The binder covered a surface where a helix lay beside a run of strands, mixing charged side chains with exposed methionine, tryptophan and proline. That surface belonged to an RT0821/Lpp0805 family surface protein from Niveibacterium, and the binder was an antibody Fv that met it mainly through CDR-H3 and CDR-L2. All structures and outcomes here were predicted by a model, and none was measured.

Target: MQVRRFTYMCALGLVLGAQQAAAFNIQFASEVPSAHFSEADRATHEQMLRTLLATAPDGKRMSWDNPGTRSGGAAVARRTTAQQGKRCRDVQIKTYFRALKADNTMRACQGEDGNWTLAN

Starting Fv: VH: EVQLVQSGAEVKKPGSSVKVSCKASGGNFSEDIISWVRQAPGQGLEWMGGYDIKKGKANYAQKFQGRVTITADESTSTAYMELSSLRSEDTAVYYCARSMYNPFVPDKDGNRPLHYWGQGTLVTVSS VL: DIQMTQSPSSLSASVGDRVTITCRASQSIDDKVNWYQQKPGKAPKLLIYDADKFFSGVPSRFSGSGSGTDFTLTISSLQPEDFATYYCQQQYDTRYTFGQGTKLEIK

Computed backbone of the complex, before any changes:
């Protein structure tokens, strides 16, 4: 019987592995604005960050917001340098969801594929 | 969920007036700015004016000053645009658009993007 | 009032192309330009505000840039659903004005 061997799929086919991992983090995630972003808002936030890292000069702020969900984010990149042949940048990221706010700074480096990842 | 629903199409004679309604849902209508934008057939967008609901203040494009009145009724979450002394060149689709307040994003002089738009109302002026 | 001039007035492009639409203001307007998409028979939709800020829900292929008098909307990889007319609009002055529009046709 296919149902017994594929039950994970339906319940939403995925049932919930990712949803339940999110549930382990829900209390901490609920205090962090990005955990509350809708799927569309999260996609917009990620697009803003990719564009910022790839194209914005140091000190240039980029941002997005959604007044319908009271969500938004902003970022600025600084200290662009070459490290072991990779272009690396400090990025300060601010987010909000309703009254929740976060402000984090991290270092990201560009790989050969053009994608950005966090530096160790 | 943010929605703007406008009143239905109208056919008017030259010299008369039209009043188009725009009912908003979602968000906080009392903090919005409601704009009206029209589009004649085959033409571009033309901003007519806006109404800052919280301040109770309208501002109008110079072209429409004296002919257009924009108002709002907070109890029904409905904005209105009335255009008087209609002429054939006023034949257009009339849109309402909603500029919502976000206290976490400063706006310049109260100016905001037109975040959400109604479906449009065709007003035909013919003799 | 501040005039907004778009170019080109129309263009045709293929799926996958990079498309650039420009808008020029008659005076410096800082970053106070917005971009809208309008499909035939439909209301406009906000894409980009204040030159380069993203309205939520807008596909990642859309981006904006510019300041002062010259502004650009870019579609990085054109899709069939991007057939539309695009408008810039200034919000520097309390009397908003739109560009005349750019009609994008998909080959």
């Amino acid at each position: 019987m296919q149902v017994r061997r594929f039950t994970y799929m339906c319940a939403l086919g995925l049932v919930l592995g990712a949803q339940q991992a999110a549930a382990f983090n829900i209390q901490f995630a609920s205090e962090v604005p990005s955990a509350h972003f809708s799927e569309a808002d999260r996609a917009t936030h990620e697009q803003m960050l990719r564009t910022l890292l790839a194209t914005a000069p140091d000190g240039k702020r980029m941002s997005w917001d959604n007044p319908g969900t009271r969500s938004g984010g902003a970022a600025v990149a600084r200290r662009t340098t070459a490290q072991q042949g990779k272009r690396c940048r400090d990025v300060q990221i601010k987010t909000y969801f309703r009254a929740l706010k976060a402000d984090n700074t991290m270092r990201a480096c560009q790989g050969e594929d053009g994608n950005w990842t966090l530096a160790n | 969920e943010v929605q703007l629903v406008q009143s239905g199409a109208e056919v008017k004679k030259p010299g008369s007036s039209v009043k188009v309604s725009c009912k908003a849902s979602g968000g906080n209508f009392s903090e919005d700015i409601i704009s009206w934008v029209r589009q004649a057939p085959g033409q571009g967008l033309e901003w007519m004016g806006g109404y800052d609901i919280k301040k109770g203040k309208a501002n109008y494009a110079q072209k429409f000053q004296g002919r257009v009145t924009i108002t709002a009724d907070e109890s029904t979450s409905t904005a209105y645009m009335e255009l008087s002394s209609l002429r054939s060149e006023d034949t257009a689709v009339y849109y309402c658009a909603r500029s919502m307040y976000n206290p976490f994003v400063p706006d310049k002089d109260g100016n905001r993007p037109l975040h959400y738009w109604g479906q449009g109302t065709l007003v035909t002026v013919s003799s | 009032d501040i005039q907004m001039t778009q170019s080109p007035s129309s263009l045709s492009a293929s799926v996958g192309d990079r498309v650039t639409i420009t808008c020029r203001a008659s005076q410096s307007i800082d970053d106070k330009v917005n971009w809208y998409q309008q499909k035939p028979g439909k209301a406009p939709k906000l894409l980009i505000y204040d030159a380069d800020k993203f309205f939520s829900g807008v596909p990642s292929r859309f981006s904006g840039s510019g300041s002062g008098t010259d502004f650009t909307l870019t579609i990085s990889s054109l899709q069939p659903e991007d057939f539309a007319t695009y408008y810039c609009q200034q919000q520097y002055d309390t009397r908003y004005t739109f560009g005349q529009g750019t009609k994008l046709e998909i080959k």

Numbering runs sequentially along each chain. Binder residues are marked heavy-chain or light-chain, and all others belong to the target.

The first step was light-chain Phe54Val in CDR-L2. The phenylalanine rested against Gln47, Met48 and Met62, and its backbone hydrogen-bonded to that of Ser63. Computed binding went down, and no reliable pose emerged. Valine was probably too short to span helix and strand.

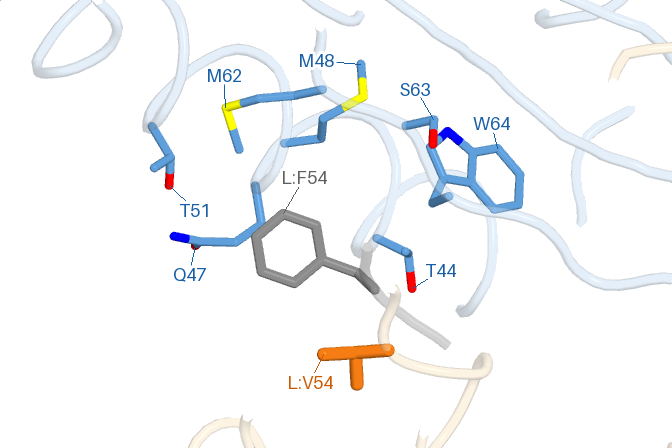
Light-chain Phe54Val near Gln47, Met48 and Met62, with the old side chain gray, the new one orange and target residues blue. Only one of the repeated predictions is pictured each time, with dashes for its possible hydrogen bonds; the description keeps to bonds found in a majority of the models.

Heavy-chain His115Phe replaced a CDR-H3 residue that lay against Pro67. The variant ranked worse than the starting design and could not be placed with confidence. The site may have needed histidine's polarity.

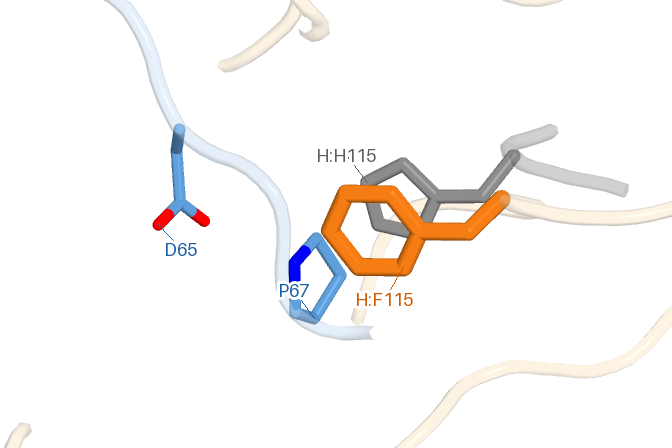
Heavy-chain His115Phe with Asp65 and Pro67.

Light-chain Phe54Leu put a leucine where the ring had met Gln47, Met48 and Met62. This was predicted to be harmful, and the pose was uncertain. Greater reach than valine apparently did not make up for losing a flat ring.

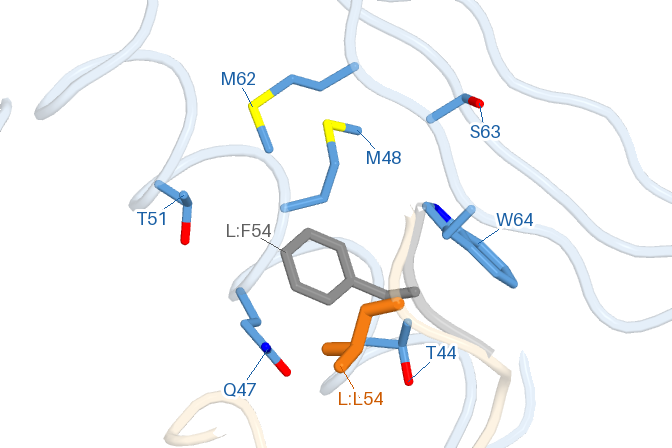
Light-chain Phe54Leu, overlaid on the earlier pose, near Met48 and Met62.

The next step paired heavy-chain Tyr116Phe, removing a CDR-H3 hydroxyl from a residue hydrogen-bonded to Asn66, with light-chain Phe54Tyr, adding one to the ring beside Met48 and Met62. Computed binding held about level, and the starting design remained the current lead. Heavy-chain Phe116 touched Gly68, while light-chain Tyr54 made backbone hydrogen bonds with Ser63 and Asp65 but lost the earlier packing. Keeping both rings may have made the pair tolerable, though opposing effects could have cancelled.

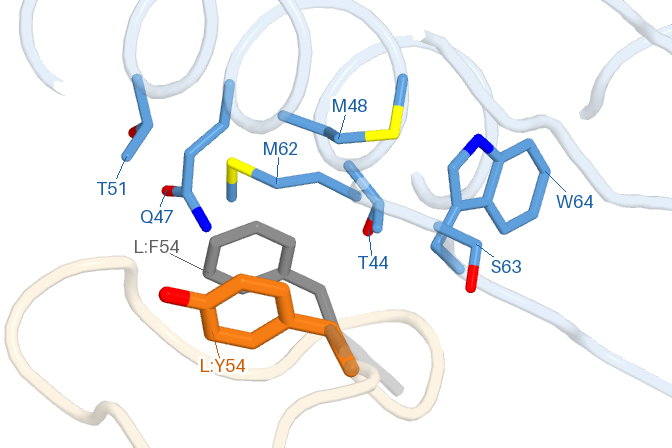
Light-chain Phe54Tyr near Met48, Met62 and Ser63.

Heavy-chain His115Ile exchanged the ring against Pro67 for a branched hydrocarbon. It ranked worse, with no dependable pose. As with phenylalanine, hydrophobicity seemed a poor substitute for histidine.

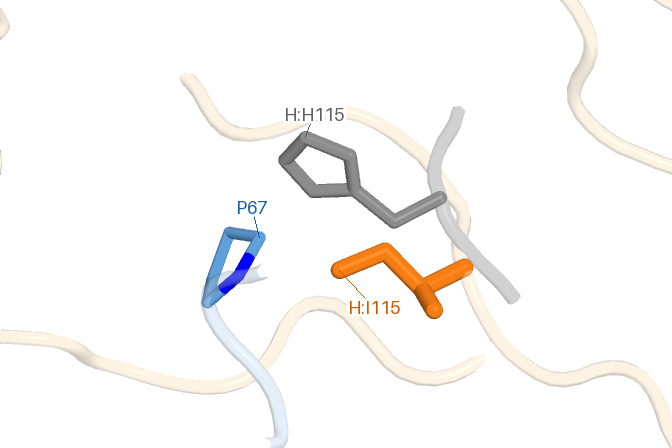
Heavy-chain His115Ile beside Pro67.

Light-chain Ser56Leu altered a CDR-L2 serine that hydrogen-bonded to Asp41 and nestled against Trp64 and Asn66. Computed binding fell, and the model did not settle on a placement. Leucine lacked the hydroxyl and probably crowded the site.

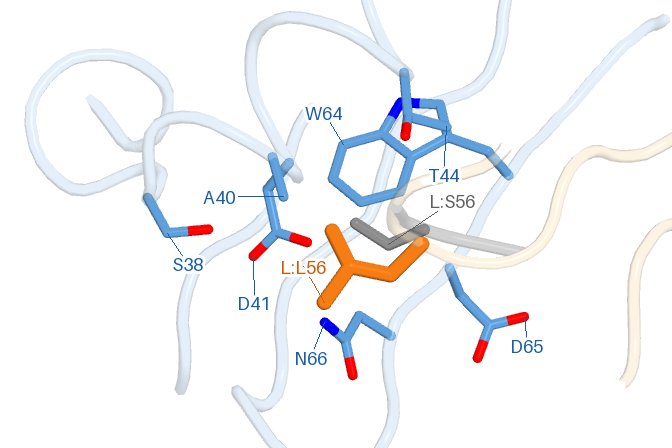
Light-chain Ser56Leu, overlaid on the earlier pose, among Asp41, Trp64 and Asn66.

Light-chain Phe54Ile again changed the residue bridging Gln47, Met48 and Met62. The mutation was predicted to be harmful and left the pose unresolved. Together with valine and leucine, it suggested that aromatic shape mattered here.

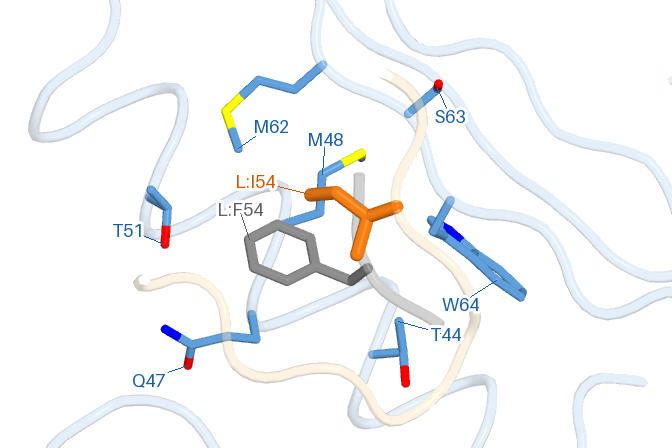
Light-chain Phe54Ile near Gln47, Met48 and Met62.

Next door, light-chain Phe55Asn replaced a ring lying on Pro67. The design ranked worse, without a trustworthy pose. A small amide presumably offered proline less nonpolar surface.

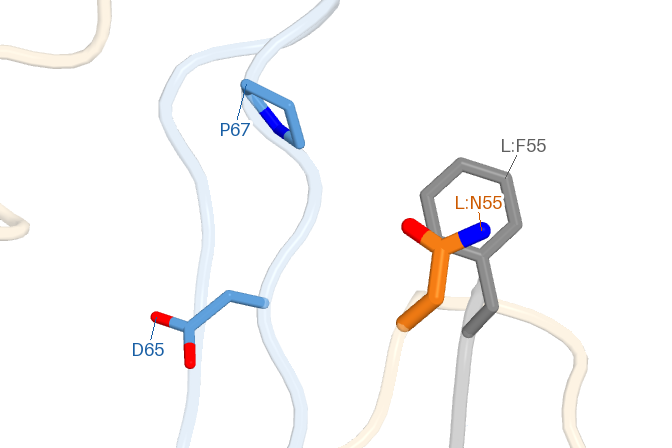
Light-chain Phe55Asn with Asp65 and Pro67.

Light-chain Ser56Arg put a positive charge in place of the serine bonded to Asp41. Computed binding went down, and the arrangement was uncertain. Arginine could in principle pair with aspartate, but like leucine it was probably too large.

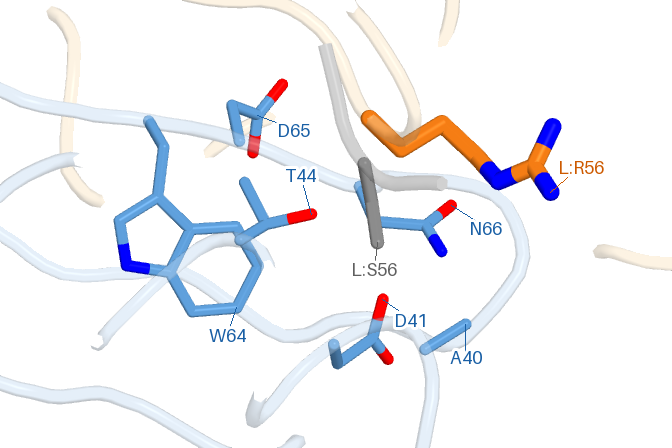
Light-chain Ser56Arg among Asp41, Trp64 and Asn66.

Light-chain Tyr49His changed a framework residue that touched Asp65 and hydrogen-bonded to both its side chain and its backbone. This ranked better and became the current lead. Histidine kept the packing and the side-chain bond but dropped the backbone bond. The contacts did not explain the gain, although a smaller residue may have fitted more easily.

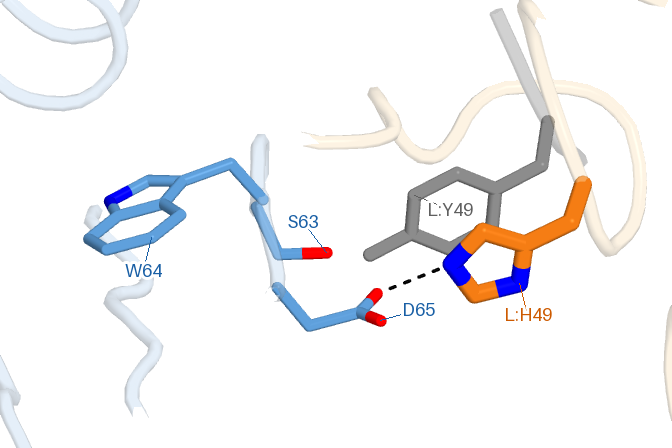
Light-chain Tyr49His beside Ser63, Trp64 and Asp65.

On that lead, heavy-chain Met100Asp was combined with light-chain Asp52Glu. The CDR-H3 methionine had covered Pro67 and Gly68, and the CDR-L2 aspartate had formed a salt bridge with Lys60. Computed binding dropped sharply, leaving no reliable pose. A charge against proline or a lengthened salt-bridge partner could each have been responsible.

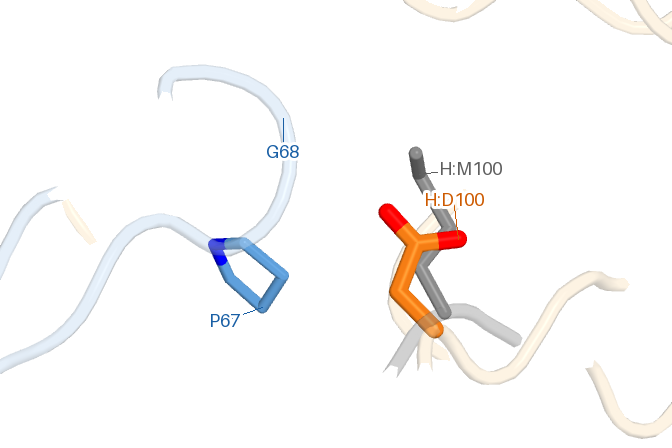
Heavy-chain Met100Asp with Pro67 and Gly68.

Light-chain Phe55Tyr added a hydroxyl to the ring on Pro67. It ranked far worse and could not be confidently placed. The known contacts did not account for so large an effect, but the hydroxyl may have lacked room or a partner.

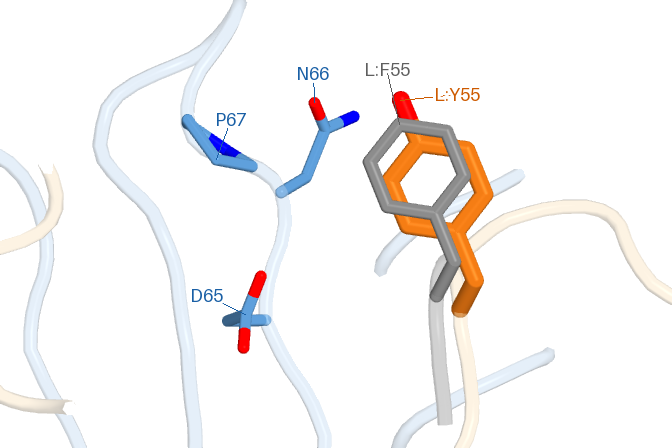
Light-chain Phe55Tyr near Asp65, Asn66 and Pro67.

Light-chain Asp52Tyr and Phe54Arg came together, replacing the partner of Lys60 and the ring that now lay on Met48, Met62 and Trp64. The pair was predicted to be harmful, and its pose was doubtful. Losing the salt bridge and placing a charge in a hydrophobic patch were both plausible causes.

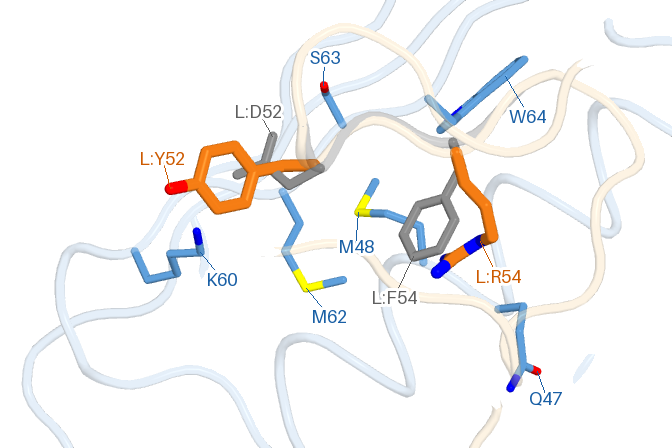
Light-chain Asp52Tyr and Phe54Arg, overlaid on the earlier pose, near Met48, Lys60, Met62 and Trp64.

Heavy-chain Phe104Leu, at a CDR-H3 residue resting on Tyr96, was tried with light-chain Lys53Asp, at a CDR-L2 residue that only grazed Ser63. Computed binding went up, and both mutations joined the current lead. The leucine settled across Gly73, Ala74, Lys94, Thr95 and Tyr96, while the aspartate formed a salt bridge with Arg61 and hydrogen-bonded to the side chain and backbone of Ser63. Heavy-chain His115 also gained a hydrogen bond to Asp65, though heavy-chain Asn102 lost its bond to Tyr96. Closer packing and better charge matching may both have helped, but neither mutation was tested alone.

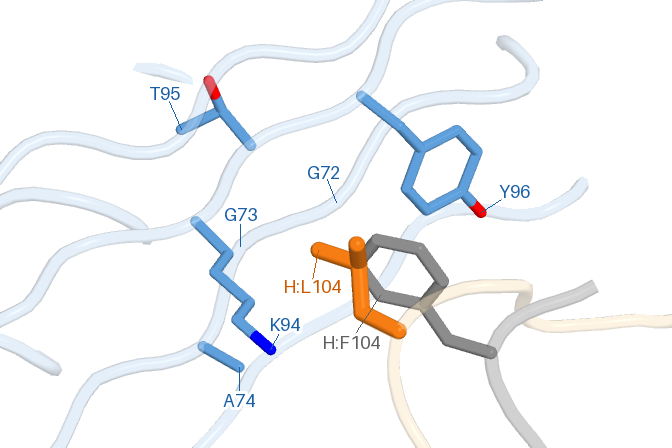
Heavy-chain Phe104Leu among Gly73, Ala74, Lys94, Thr95 and Tyr96.

Light-chain Phe54Met and Phe55Arg replaced neighbouring rings, the first seated among Gln47, Met48, Thr51, Met62 and Trp64, the second against Asp65 and Pro67. The variant ranked far worse. Both new residues merely brushed the target, the backbone bonds of light-chain position 54 disappeared, and heavy-chain His115 and Tyr116 lost their bonds to Asp65 and Asn66. The rings had probably helped seat the whole loop.

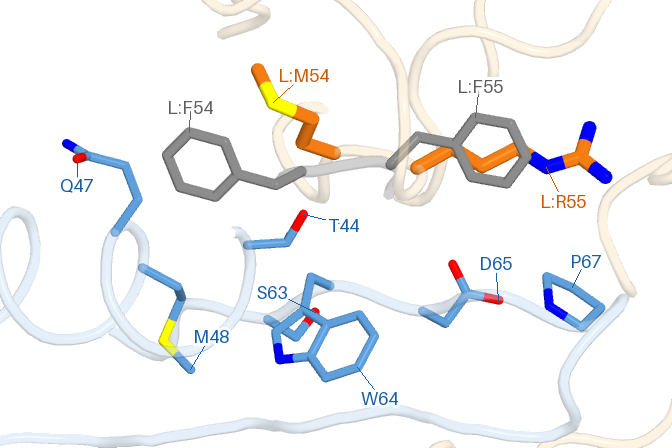
Light-chain Phe54Met and Phe55Arg near Met48, Trp64, Asp65 and Pro67.

Light-chain His49Ile replaced the histidine hydrogen-bonded to Asp65. It was predicted to be helpful and became the current lead. Isoleucine hardly reached Asp65, light-chain Asp53 gained contact with Met62, and light-chain Phe55 drew away from Asp65 and Pro67. These shifts gave no clear explanation, but as with the move from tyrosine to histidine, less bulk may have mattered more than hydrogen bonding.

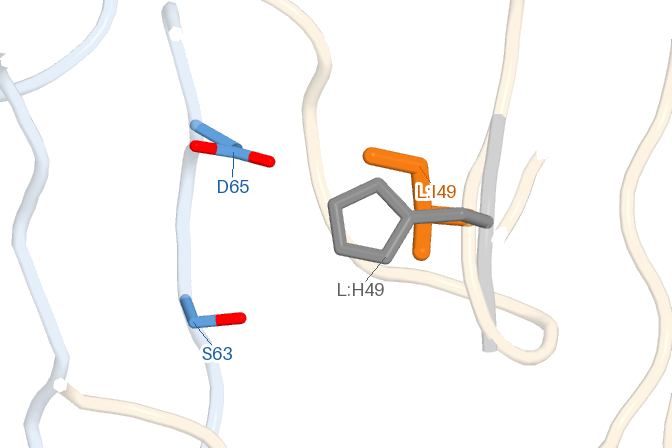
Light-chain His49Ile with Ser63 and Asp65.

Heavy-chain Tyr116Arg changed a residue hydrogen-bonded to Asn66 and the backbone of Gly68. Computed binding went down. Arginine made only glancing contact with either, although light-chain Phe55 returned to Pro67. Since phenylalanine had been tolerated in a paired step, the ring may have mattered as well as the bonds.

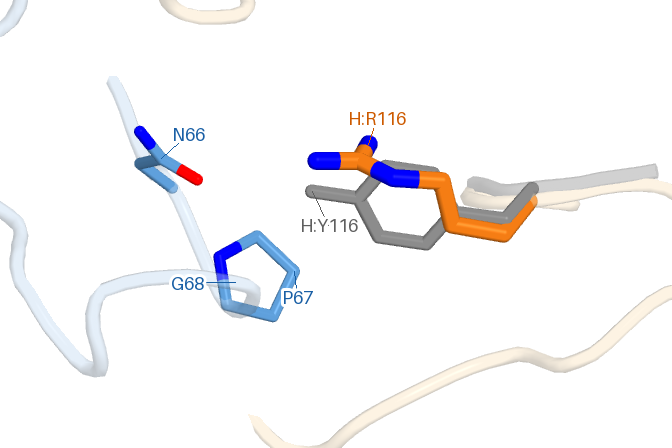
Heavy-chain Tyr116Arg near Asn66, Pro67 and Gly68.

The best design overall carried heavy-chain Phe104Leu with light-chain Tyr49Ile and Lys53Asp. It ranked far better than the start, and its interface was predicted with confidence.

Final Fv: VH: EVQLVQSGAEVKKPGSSVKVSCKASGGNFSEDIISWVRQAPGQGLEWMGGYDIKKGKANYAQKFQGRVTITADESTSTAYMELSSLRSEDTAVYYCARSMYNPLVPDKDGNRPLHYWGQGTLVTVSS VL: DIQMTQSPSSLSASVGDRVTITCRASQSIDDKVNWYQQKPGKAPKLLIIDADDFFSGVPSRFSGSGSGTDFTLTISSLQPEDFATYYCQQQYDTRYTFGQGTKLEIK

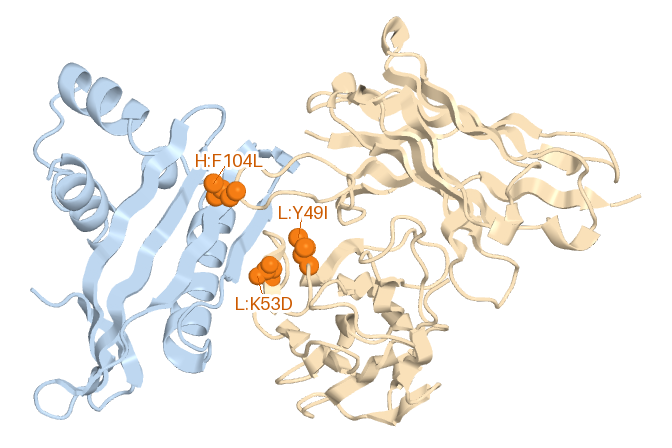
The final complex, with the target pale blue, the binder pale orange and side chains that differ from the start as orange spheres.

The predictions favored a CDR-L2 laid along the Ser63–Asp65 strand, with an aromatic ring at light-chain 54 over Met48, Met62 and Trp64, and a small serine at light-chain 56 bonding to Asp41 and Thr44. Aspartates suited light-chain 52, opposite Lys60, and light-chain 53, bonded to Ser63, although the latter's bridge to Arg61 was absent from the final model. Isoleucine was preferred at light-chain 49, and phenylalanine at light-chain 55 despite its loss of direct contact. In CDR-H3, the favored set was heavy-chain Met100 and His115 on Pro67, Tyr116 beside Asn66 and Gly68, and Leu104 across the strands near Tyr96, with the support for Met100 and Leu104 coming only from paired steps. The predictions argued against aliphatic residues at light-chain 54, asparagine or tyrosine at light-chain 55, bulk at light-chain 56, nonpolar replacements at heavy-chain 115 and arginine at heavy-chain 116.